Shaping a minibinder against a Frankiaceae hydrolase-like protein

The starting design is a 73-residue minibinder that lays its second helix and third strand against a KANL3/Tex30 alpha/beta hydrolase-like domain-containing protein from Frankiaceae. All structures and outcomes here are computed, and no experiment supports them.

Target sequence: MRTGSGDIFLPGTAMAGASCTDRTSLNVDGARVFLVPATRAPVGTVVLLHGAASGTDAGVLAVLAGRLPGRGVGVARLEMPYRVAGRRAPDRPARLDAVLHAVMDALGRPRPVVLVGRSMGSRVACRCARTTGAAAVVAFGFPLCPPGKPAAPAKKDHSRGFGQDSPGRPKAPAKKDLGEDAGHDGGREPLGSRPSRLPELLAAGVPVLVLQGDRDTFGMPDPNPARHIEVHVLAGADHAMRTRRKDGRDEAEVVDEAATVATEWIIARLASTGP

Starting design: MSKLVTLTLPSGTKVTAEEKAIDFIKSELEKVKEKFKKTKSKEEIEEELFKVLVILQFKLQAKGEKFWIREPQ

A model of the two together, with the target as the first chain:
């Protein structure tokens, strides 16, 4: 077996592609943070924030965790307390935000840092970017407006007419309208209108790259040059970065595009900010 | 001007850091070795050293120090 420059690495090693290589972690305020060190001269830090129903070990976030260390980026994969505890329902937004701040403190408040969030996690990133000292935010599938049913204004107390309630969800009565809006902060809205999370995006106070599927039922954020908000459209993708067979793109292609665009954008932001 | 220095641990792990940080890094590694010298095997101690190095990378980067880790492939 050779070691050093030009070495051949033997097969069978669960390299960075094995999510079970959770070798170095911290427990912070009920969260678990998996640390993936930079393998080149560091240019900065990325903190990954998962969505409501997923972790940092899948999809585009896992791909980023595998690519960024070789670019000189230390990666912190933050697993929120509700997920560590095995619960499906996310904690309230204030709790999620407090956890991110505790994690940043435990890491020594690294700079420069980019917060990278998926869906719910992108909202955490936008809310916390300024107060954590982040240089920028990447938002995968920003949940702009929760999907809802069309409503006739004269009948405001209607049940949901949206047909995509989970079929395995037989009238979950305890969460009649609240449970389907995983990214929603628990506030109640009149029927016939849907809460917008645009204020969270606008208030990030740092450059933001949004990577959004054009089939995302949460909507499409507008670019905002005055606030340095850029939008990259993922053609054919829905909120989960899934595609339809008739569109001729597979999911892996979409994820690869999203990770590639995000990686170069992150590196540019880290380089322009410096330590 | 701080030049880069590389330490190689017995595990083959390489740590590259600025010269000004080397004594601090070595001191932190010695604390770990001393803490576990009577309770862990040599292999277990090497794992603890790796964990400390990873945590230090994040914290030293926050202070603007260049520091990174390479393991044998």
């Amino acid at each position: 077996m050779r070691t050093g420059s030009g070495d051949i690495f033997l097969p069978g090693t669960a390299m960075a592609g094995a999510s079970c290589t959770d070798r170095t972690s911290l427990n912070v305020d009920g969260a678990r943070v998996f640390l993936v060190p930079a393998t080149r001269a560091p240019v900065g830090t990325v903190v990954l924030l998962h969505g409501a129903a997923s972790g940092t070990d899948a999809g585009v976030l896992a791909v980023l965790a595998g690519r960024l260390p070789g670019r000189g980026v230390g990666v912190a994969r933050l697993e929120m307390p509700y997920r560590v505890a095995g619960r499906r329902a996310p904690d309230r937004p204030a709790r999620l935000d407090a956890v991110l701040h505790a994690v940043m403190d435990a890491l020594g408040r690294p700079r420069p840092v980019v917060l990278v969030g998926r869906s719910m996690g992108s909202r955490v990133a936008c809310r916390c970017a300024r107060t954590t000292g982040a240089a920028a935010v990447v938002a995968f599938g920003f949940p702009l407006c929760p999907p809802g049913k069309p409503a006739a204004p004269a009948k405001k107390d209607h049940s949901r007419g949206f047909g995509q309630d989970s079929p395995g969800r037989p009238k979950a009565p305890a969460k009649k309208d609240l449970g389907e809006d995983a990214g929603h902060d628990g506030g109640r809205e009149p029927l016939g209108s849907r809460p917008s999370r645009l204020p969270e995006l606008l208030a990030a106070g740092v450059p933001v790259l949004v990577l959004q599927g054009d089939r995302d039922t949460f909507g499409m954020p507008d670019p905002n040059p005055a606030r340095h908000i850029e939008v990259h459209v993922l053609a054919g993708a829905d909120h989960a970065m899934r595609t339809r067979r008739k569109d001729g793109r597979d999911e892996a292609e979409v994820v690869d595009e999203a990770a590639t665009v995000a990686t170069e954008w992150i590196i540019a932001r880290l380089a322009s900010t410096g330590p | 001007m701080s030049k880069l220095v590389t330490l190689t641990l017995p595990s083959g792990t390489k740590v590259t850091a600025e010269e000004k940080a080397i004594d601090f890094i070595k001191s932190e590694l010695e604390k770990v070795k001393e803490k576990f010298k009577k309770t862990k095997s040599k292999e277990e101690i090497e794992e603890e050293l790796f964990k400390v190095l990873v945590i230090l990378q994040f914290k030293l980067q926050a202070k603007g120090e260049k520091f990174w880790i390479r393991e044998p492939q």

Along the binder's helix, Glu47 and Phe50 meet target Arg23, as does Glu71 from a loop. Binder Val54, Ile55 and Phe58 cover a largely nonpolar patch that includes target Leu26, Leu35, Pro37 and Leu107. Binder Gln57 and Gln61 hydrogen-bond to the target's Ala38 backbone and Thr45, respectively, while Trp68, on the strand, lies along the target loop from Thr39 to Pro42. Each candidate mutates the working design, the best binder so far, and is compared with it.

What does K59M+W68F do to the starting design? Predicted binding is weaker. The smaller ring at binder position 68 keeps target Arg40, Ala41 and Pro42 but loses Thr39, and the binder settles differently. Binder Met59, like the lysine before it, only grazes target Leu107. Reduced coverage of the loop is a plausible cause.

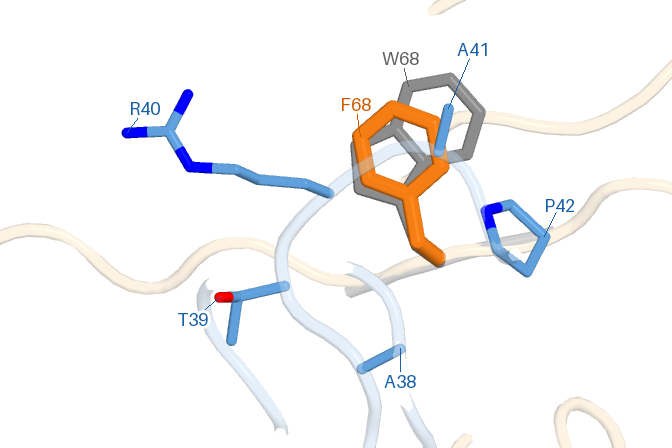
W68F beside target Ala38 to Pro42, with the old binder overlaid on the new pose, the old side chain gray, the new one orange and target residues blue. Here and below, any dashes link polar atoms that lie close in one sampled model; only those that persist from model to model count as bonds in the text.

How does V54I+Q73R fare? It ranks worse. Binder Ile54 touches target Thr24, Leu35 and Pro37 just as valine does, and position 73 has no lasting contact before or after. The binder moves, perhaps to accommodate the extra methyl group, but the contacts offer no clear explanation.

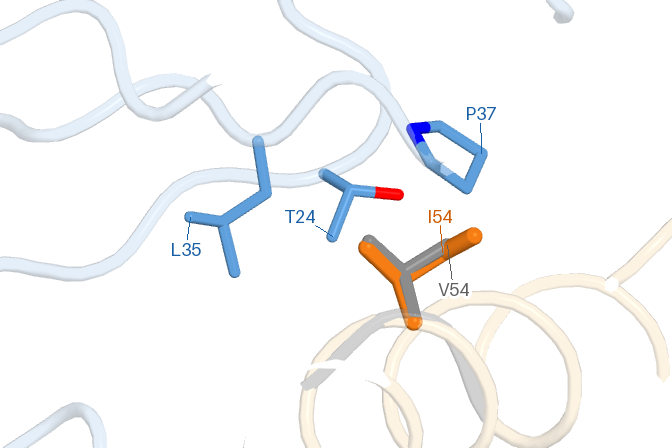
V54I with target Thr24, Leu35 and Pro37, the old binder overlaid on the new pose.

What follows from F58V+Q73W? The predicted effect is strongly negative. Binder Phe58 reaches target Leu35, Val36, Thr45, Gly74, Val75 and Leu107, whereas valine keeps only Leu107 and picks up Pro110 as the binder repositions. Binder Trp73 stays clear of the target, so the likely cause is a short side chain leaving the hydrophobic pocket underfilled.

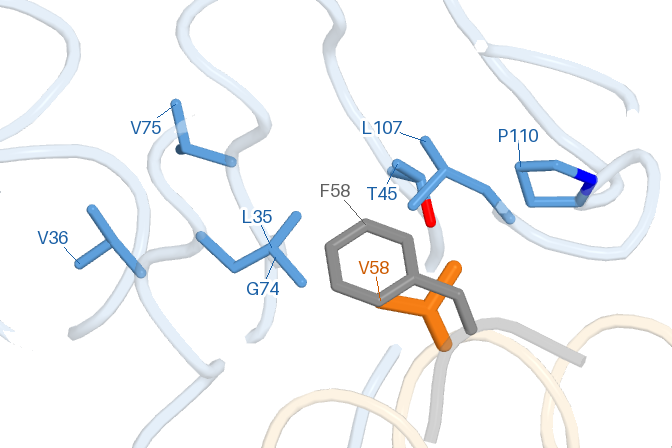
F58V among target Leu35, Val36, Thr45, Gly74, Val75, Leu107 and Pro110.

Where does V54I+F58W rank? It scores far below the working design. Binder Ile54 keeps valine's partners, and Trp58 trades target Val36 for Ala76 and Pro110. Elsewhere, binder Glu47, Gln57 and Gln61 lose packing against target Arg23, Ala38 and Gly44, respectively. The added bulk may prevent the rest of the helix from seating closely.

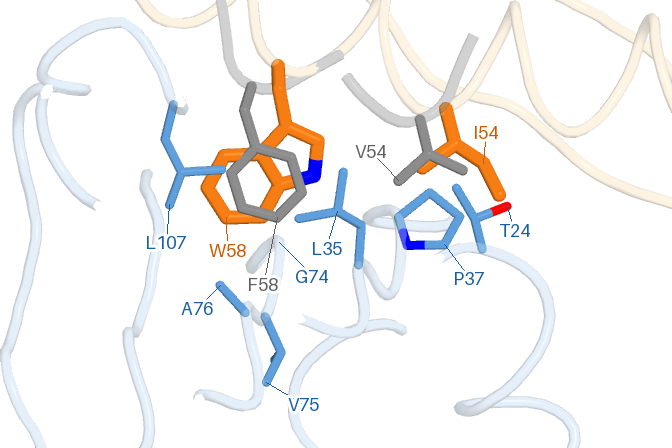
V54I+F58W with target Thr24, Leu35, Pro37, Gly74, Val75, Ala76 and Leu107.

What about E47Q+K66R? Predicted binding is essentially unchanged. Neutral glutamine at binder position 47 gives up the salt bridge and packing with target Arg23, while binder Arg66 skims target Pro42 as lysine does. A backbone hydrogen bond appears between binder Ile69 and target Ala38. Either the salt bridge is dispensable or this gain offsets it, and the starting design stays.

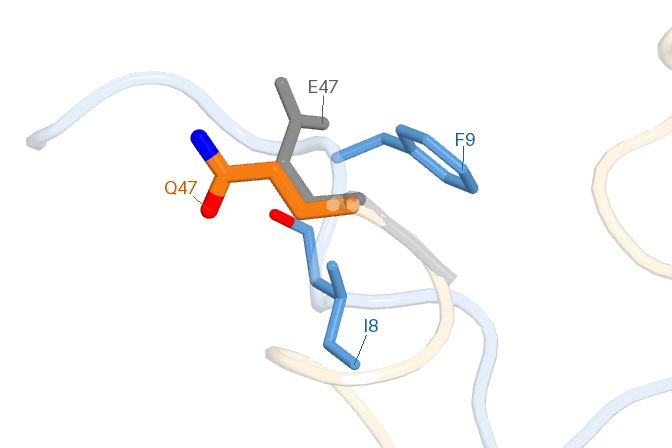
E47Q with target Ile8 and Phe9, the old binder overlaid on the new pose.

How does E47Y+Q61F+I69A compare? It ranks much worse. Binder Tyr47 rests against target Arg23 without a salt bridge. Binder Phe61 adds target Val43 and Pro112 but cannot make glutamine's hydrogen bond to Thr45, and Ala69 loses isoleucine's light touch on target Pro37 to Thr39. The binder is displaced, and its Phe50, Lys51 and Trp68 shed contacts. New nonpolar packing apparently fails to repay these losses.

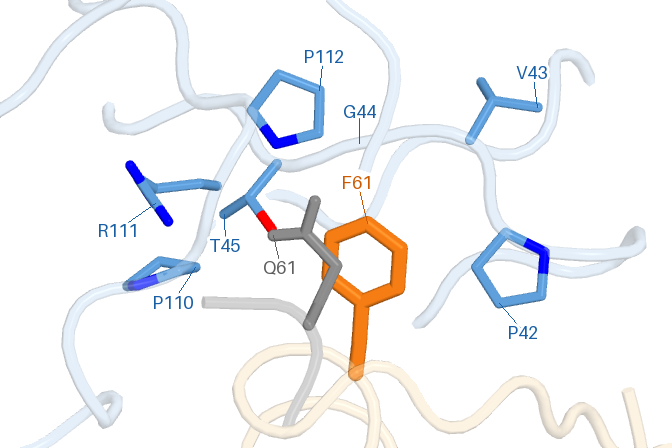
Q61F beside target Pro42 to Thr45 and Pro110 to Pro112.

What happens with P10K+F50Y? Predicted binding is stronger, and this becomes the working design. Binder position 10 is away from the target with either residue, and Tyr50 lies against target Arg23 as phenylalanine does. Binder Lys66 now presses on target Pro42, while Gln61 and Ala62 loosen from target Gly44 and Pro110. A ring with a polar hydroxyl may suit the neighboring arginine, but no new hydrogen bond shows this, and either mutation could be responsible.

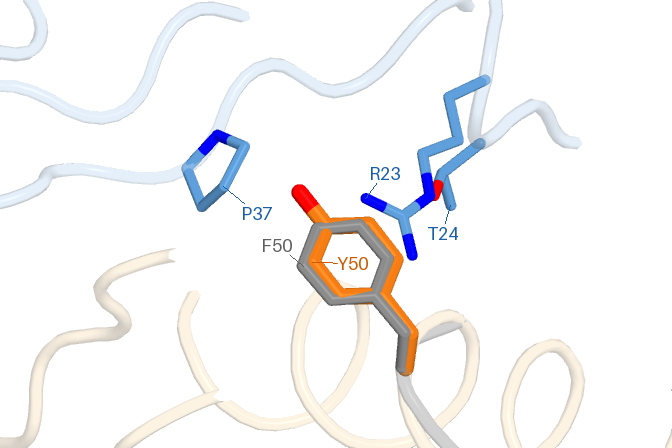
F50Y with target Arg23, Thr24 and Pro37.

What is the result of E47S+F58A+K66R? The candidate scores well below the new working design. Binder Ser47 loses the salt bridge to target Arg23, Arg66 has only a faint hold on target Pro42, and Ala58 leaves the pocket nearly empty, just brushing target Leu107. The binder shifts, with gains at its Gln61 and Ala62 but losses at Gln57 and Trp68. Since an earlier candidate tolerates both K66R and loss of that salt bridge, the missing ring is the main suspect.

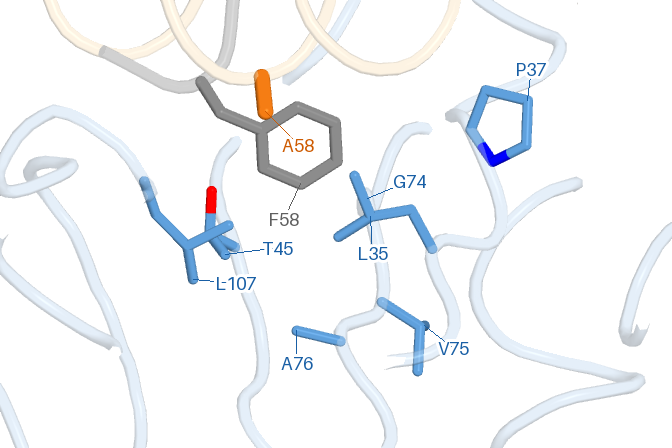
F58A with target Leu35, Pro37, Thr45, Gly74, Val75, Ala76 and Leu107.

What does Q57E+A62E bring? Predicted binding is much weaker. Binder Glu57 retains glutamine's contacts with target Pro37 and Ala38, including the hydrogen bond. Binder Glu62, like alanine, only skirts target Arg109 and Arg111, forming no salt bridge. The binder moves, and its Gln61 and Lys66 come away from target Pro42. Placing charges at an interface without partners may cost more than it returns.

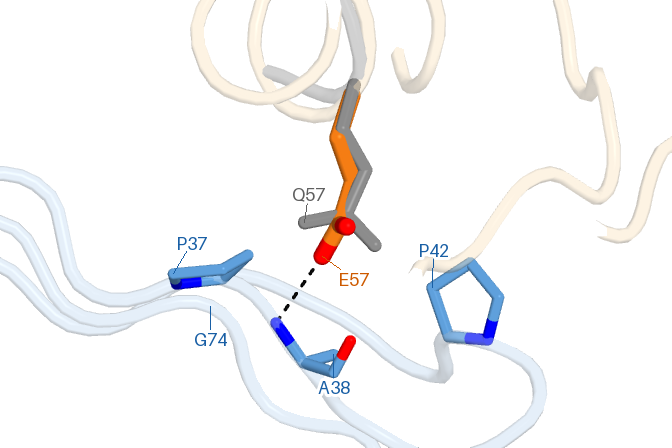
Q57E with target Pro37, Ala38, Pro42 and Gly74.

How does Y50F+F58Y+A62Y perform? Its predicted effect is sharply negative. Binder Phe50 still meets target Arg23, and Tyr58 gains hydrogen bonds to the backbone of target Val36 and Val75 while losing its packing against them. Binder Tyr62 loses alanine's slight contact with the target, and Lys66 leaves target Pro42. Burying a hydroxyl means stripping away its water, so new hydrogen bonds need not pay off, though the other mutations may share the blame.

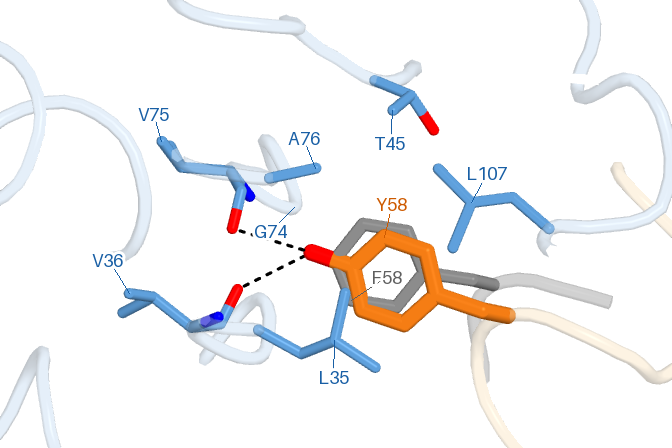
F58Y among target Leu35, Val36, Thr45, Gly74, Val75, Ala76 and Leu107.

Where does I55N+W68H land? It ranks worse than the working design. Polar asparagine at binder position 55 loses isoleucine's close fit against target Leu26, and the smaller His68 no longer reaches target Pro42. Binder Gln61 regains target Gly44 and its hydrogen bond to Thr45, which seems insufficient to replace the lost nonpolar contact.

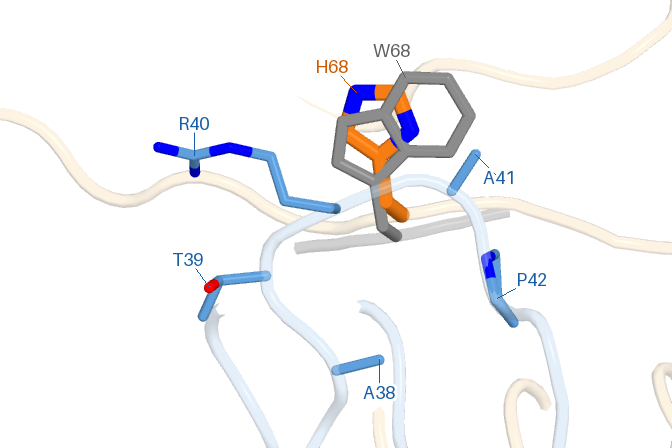
W68H beside target Ala38 to Pro42.

What comes of E47K+Y50A? Predicted binding is far weaker. Binder Lys47 and Ala50 both lose target Arg23, and the alanine only grazes target Thr24. As the binder reorients, its Glu71 also loses the salt bridge to that arginine, and its Lys66 and Ile69 lose packing. Removing the ring and putting a positive charge nearby probably dismantles this end of the interface.

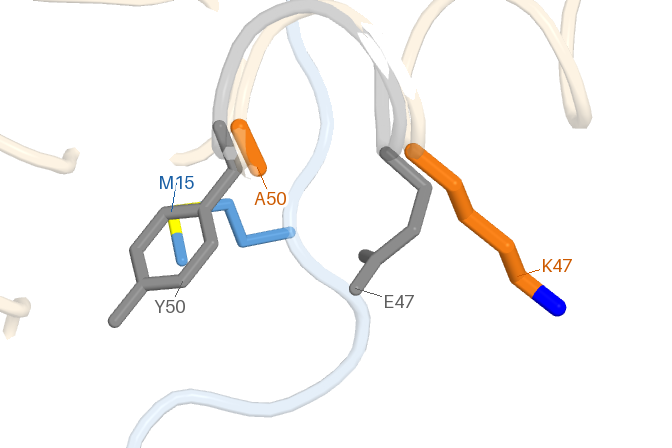
E47K+Y50A with target Met15, the old binder overlaid on the new pose.

What does L4Y+F67L+R70T do? It scores above the working design and takes its place. Binder position 4 stays off the target, Leu67 brushes target Pro42 as phenylalanine does, and Thr70 drops arginine's marginal contact with target Thr39. The gains lie elsewhere: binder Lys51 hydrogen-bonds to the backbone of target Ser25, Gln57 reaches target Pro42, and Lys59 forms a backbone-to-backbone hydrogen bond with target Leu107. Binder Glu47 and Gln61 lose some packing. The mutations may act indirectly by adjusting how the binder sits, and none can be credited alone.

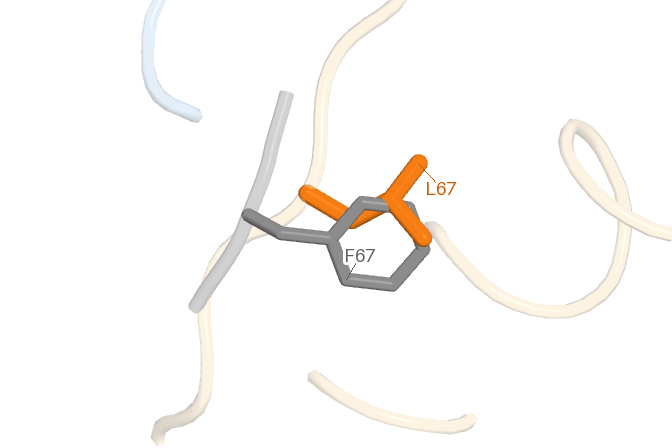
F67L, with no target residue near enough to be drawn.

How does V54M+K66H+W68M measure up? It ranks far worse than the updated working design. Binder Met54 loses target Thr24, His66 lacks lysine's hydrogen bond to the backbone of target Pro42, and Met68 keeps only target Arg40 and Ala41. The bond from binder Lys51 to target Ser25 also disappears. Flexible methionines may be poor substitutes for compact valine and flat tryptophan.

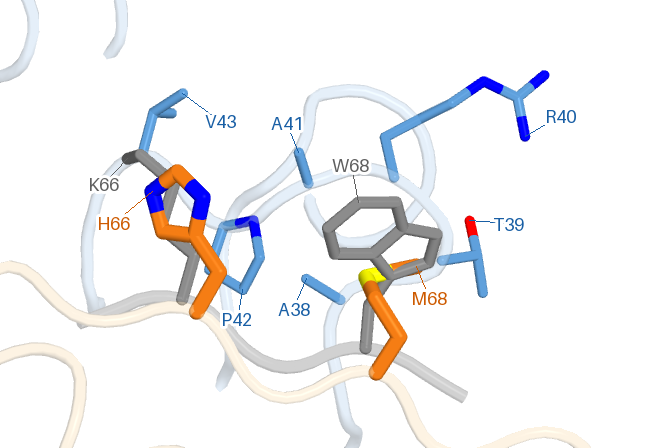
K66H+W68M beside target Ala38 to Val43.

What is the effect of Y50T+A62D+W68Y? Predicted binding is considerably weaker. Binder Thr50 loses target Arg23, and Asp62 lacks the hydrogen bond that alanine's backbone now makes to target Arg111. Binder Tyr68 keeps all of tryptophan's partners, which suggests the trouble lies at the other positions. The binder shifts and, although its Ile69 bonds to target Ala38, it forfeits the hydrogen bonds to target Ser25 and Leu107.

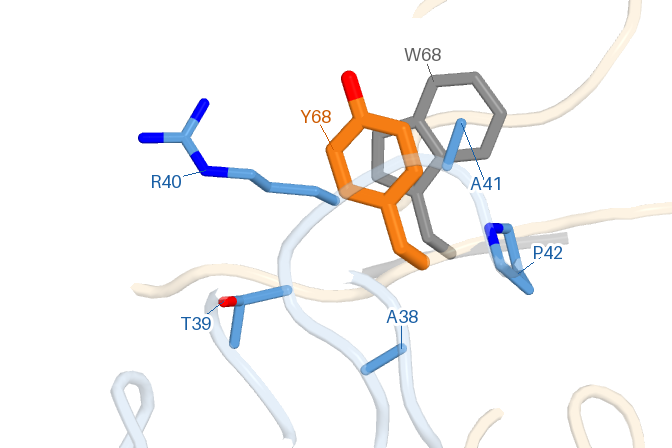
W68Y beside target Ala38 to Pro42.

The best design overall carries L4Y+P10K+F50Y+F67L+R70T. It ranks far better than the start, and its interface is predicted with confidence.

Final design: MSKYVTLTLKSGTKVTAEEKAIDFIKSELEKVKEKFKKTKSKEEIEEELYKVLVILQFKLQAKGEKLWITEPQ

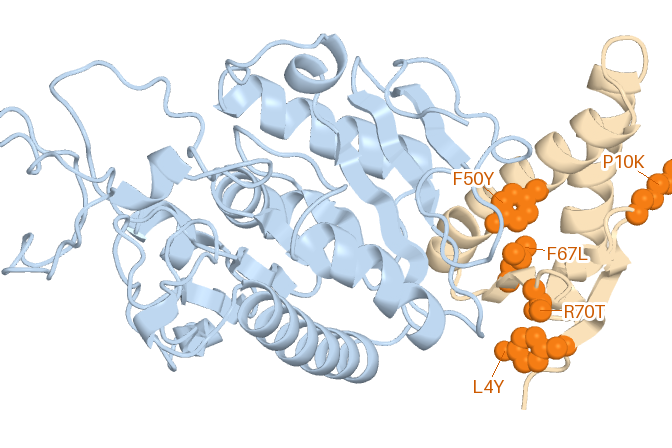
The whole final complex, with the target pale blue, the binder pale orange and side chains that differ from the start as orange spheres.

Because every candidate combines mutations, preferences at single positions are inferences. The predictions favor a hydrophobic center on the binder's helix, with phenylalanine at 58 in the pocket around target Leu35, Val75 and Leu107, flanked by compact Val54 and nonpolar Ile55. Candidates with a smaller, larger or hydroxyl-bearing residue at 58 all rank far worse. Against target Arg23, they favor a ring at binder position 50, tyrosine in the best design, with Glu47 and Glu71 nearby, although glutamine appears tolerable at 47. Along target Thr39 to Pro42, they favor a broad aromatic at binder position 68, with tryptophan the best supported.

Around this center, the predictions favor neutral hydrogen-bonding glutamines at binder positions 57 and 61, lysines at 51 and 66 that reach the target backbone, and a small alanine at 62. They argue against extra bulk at binder position 54, acids or a large ring at 62, and a positive charge at 47 combined with loss of the ring at 50. Both improvements preserve the hydrophobic center and include mutations outside the direct contacts, so the binder's supporting positions deserve attention too.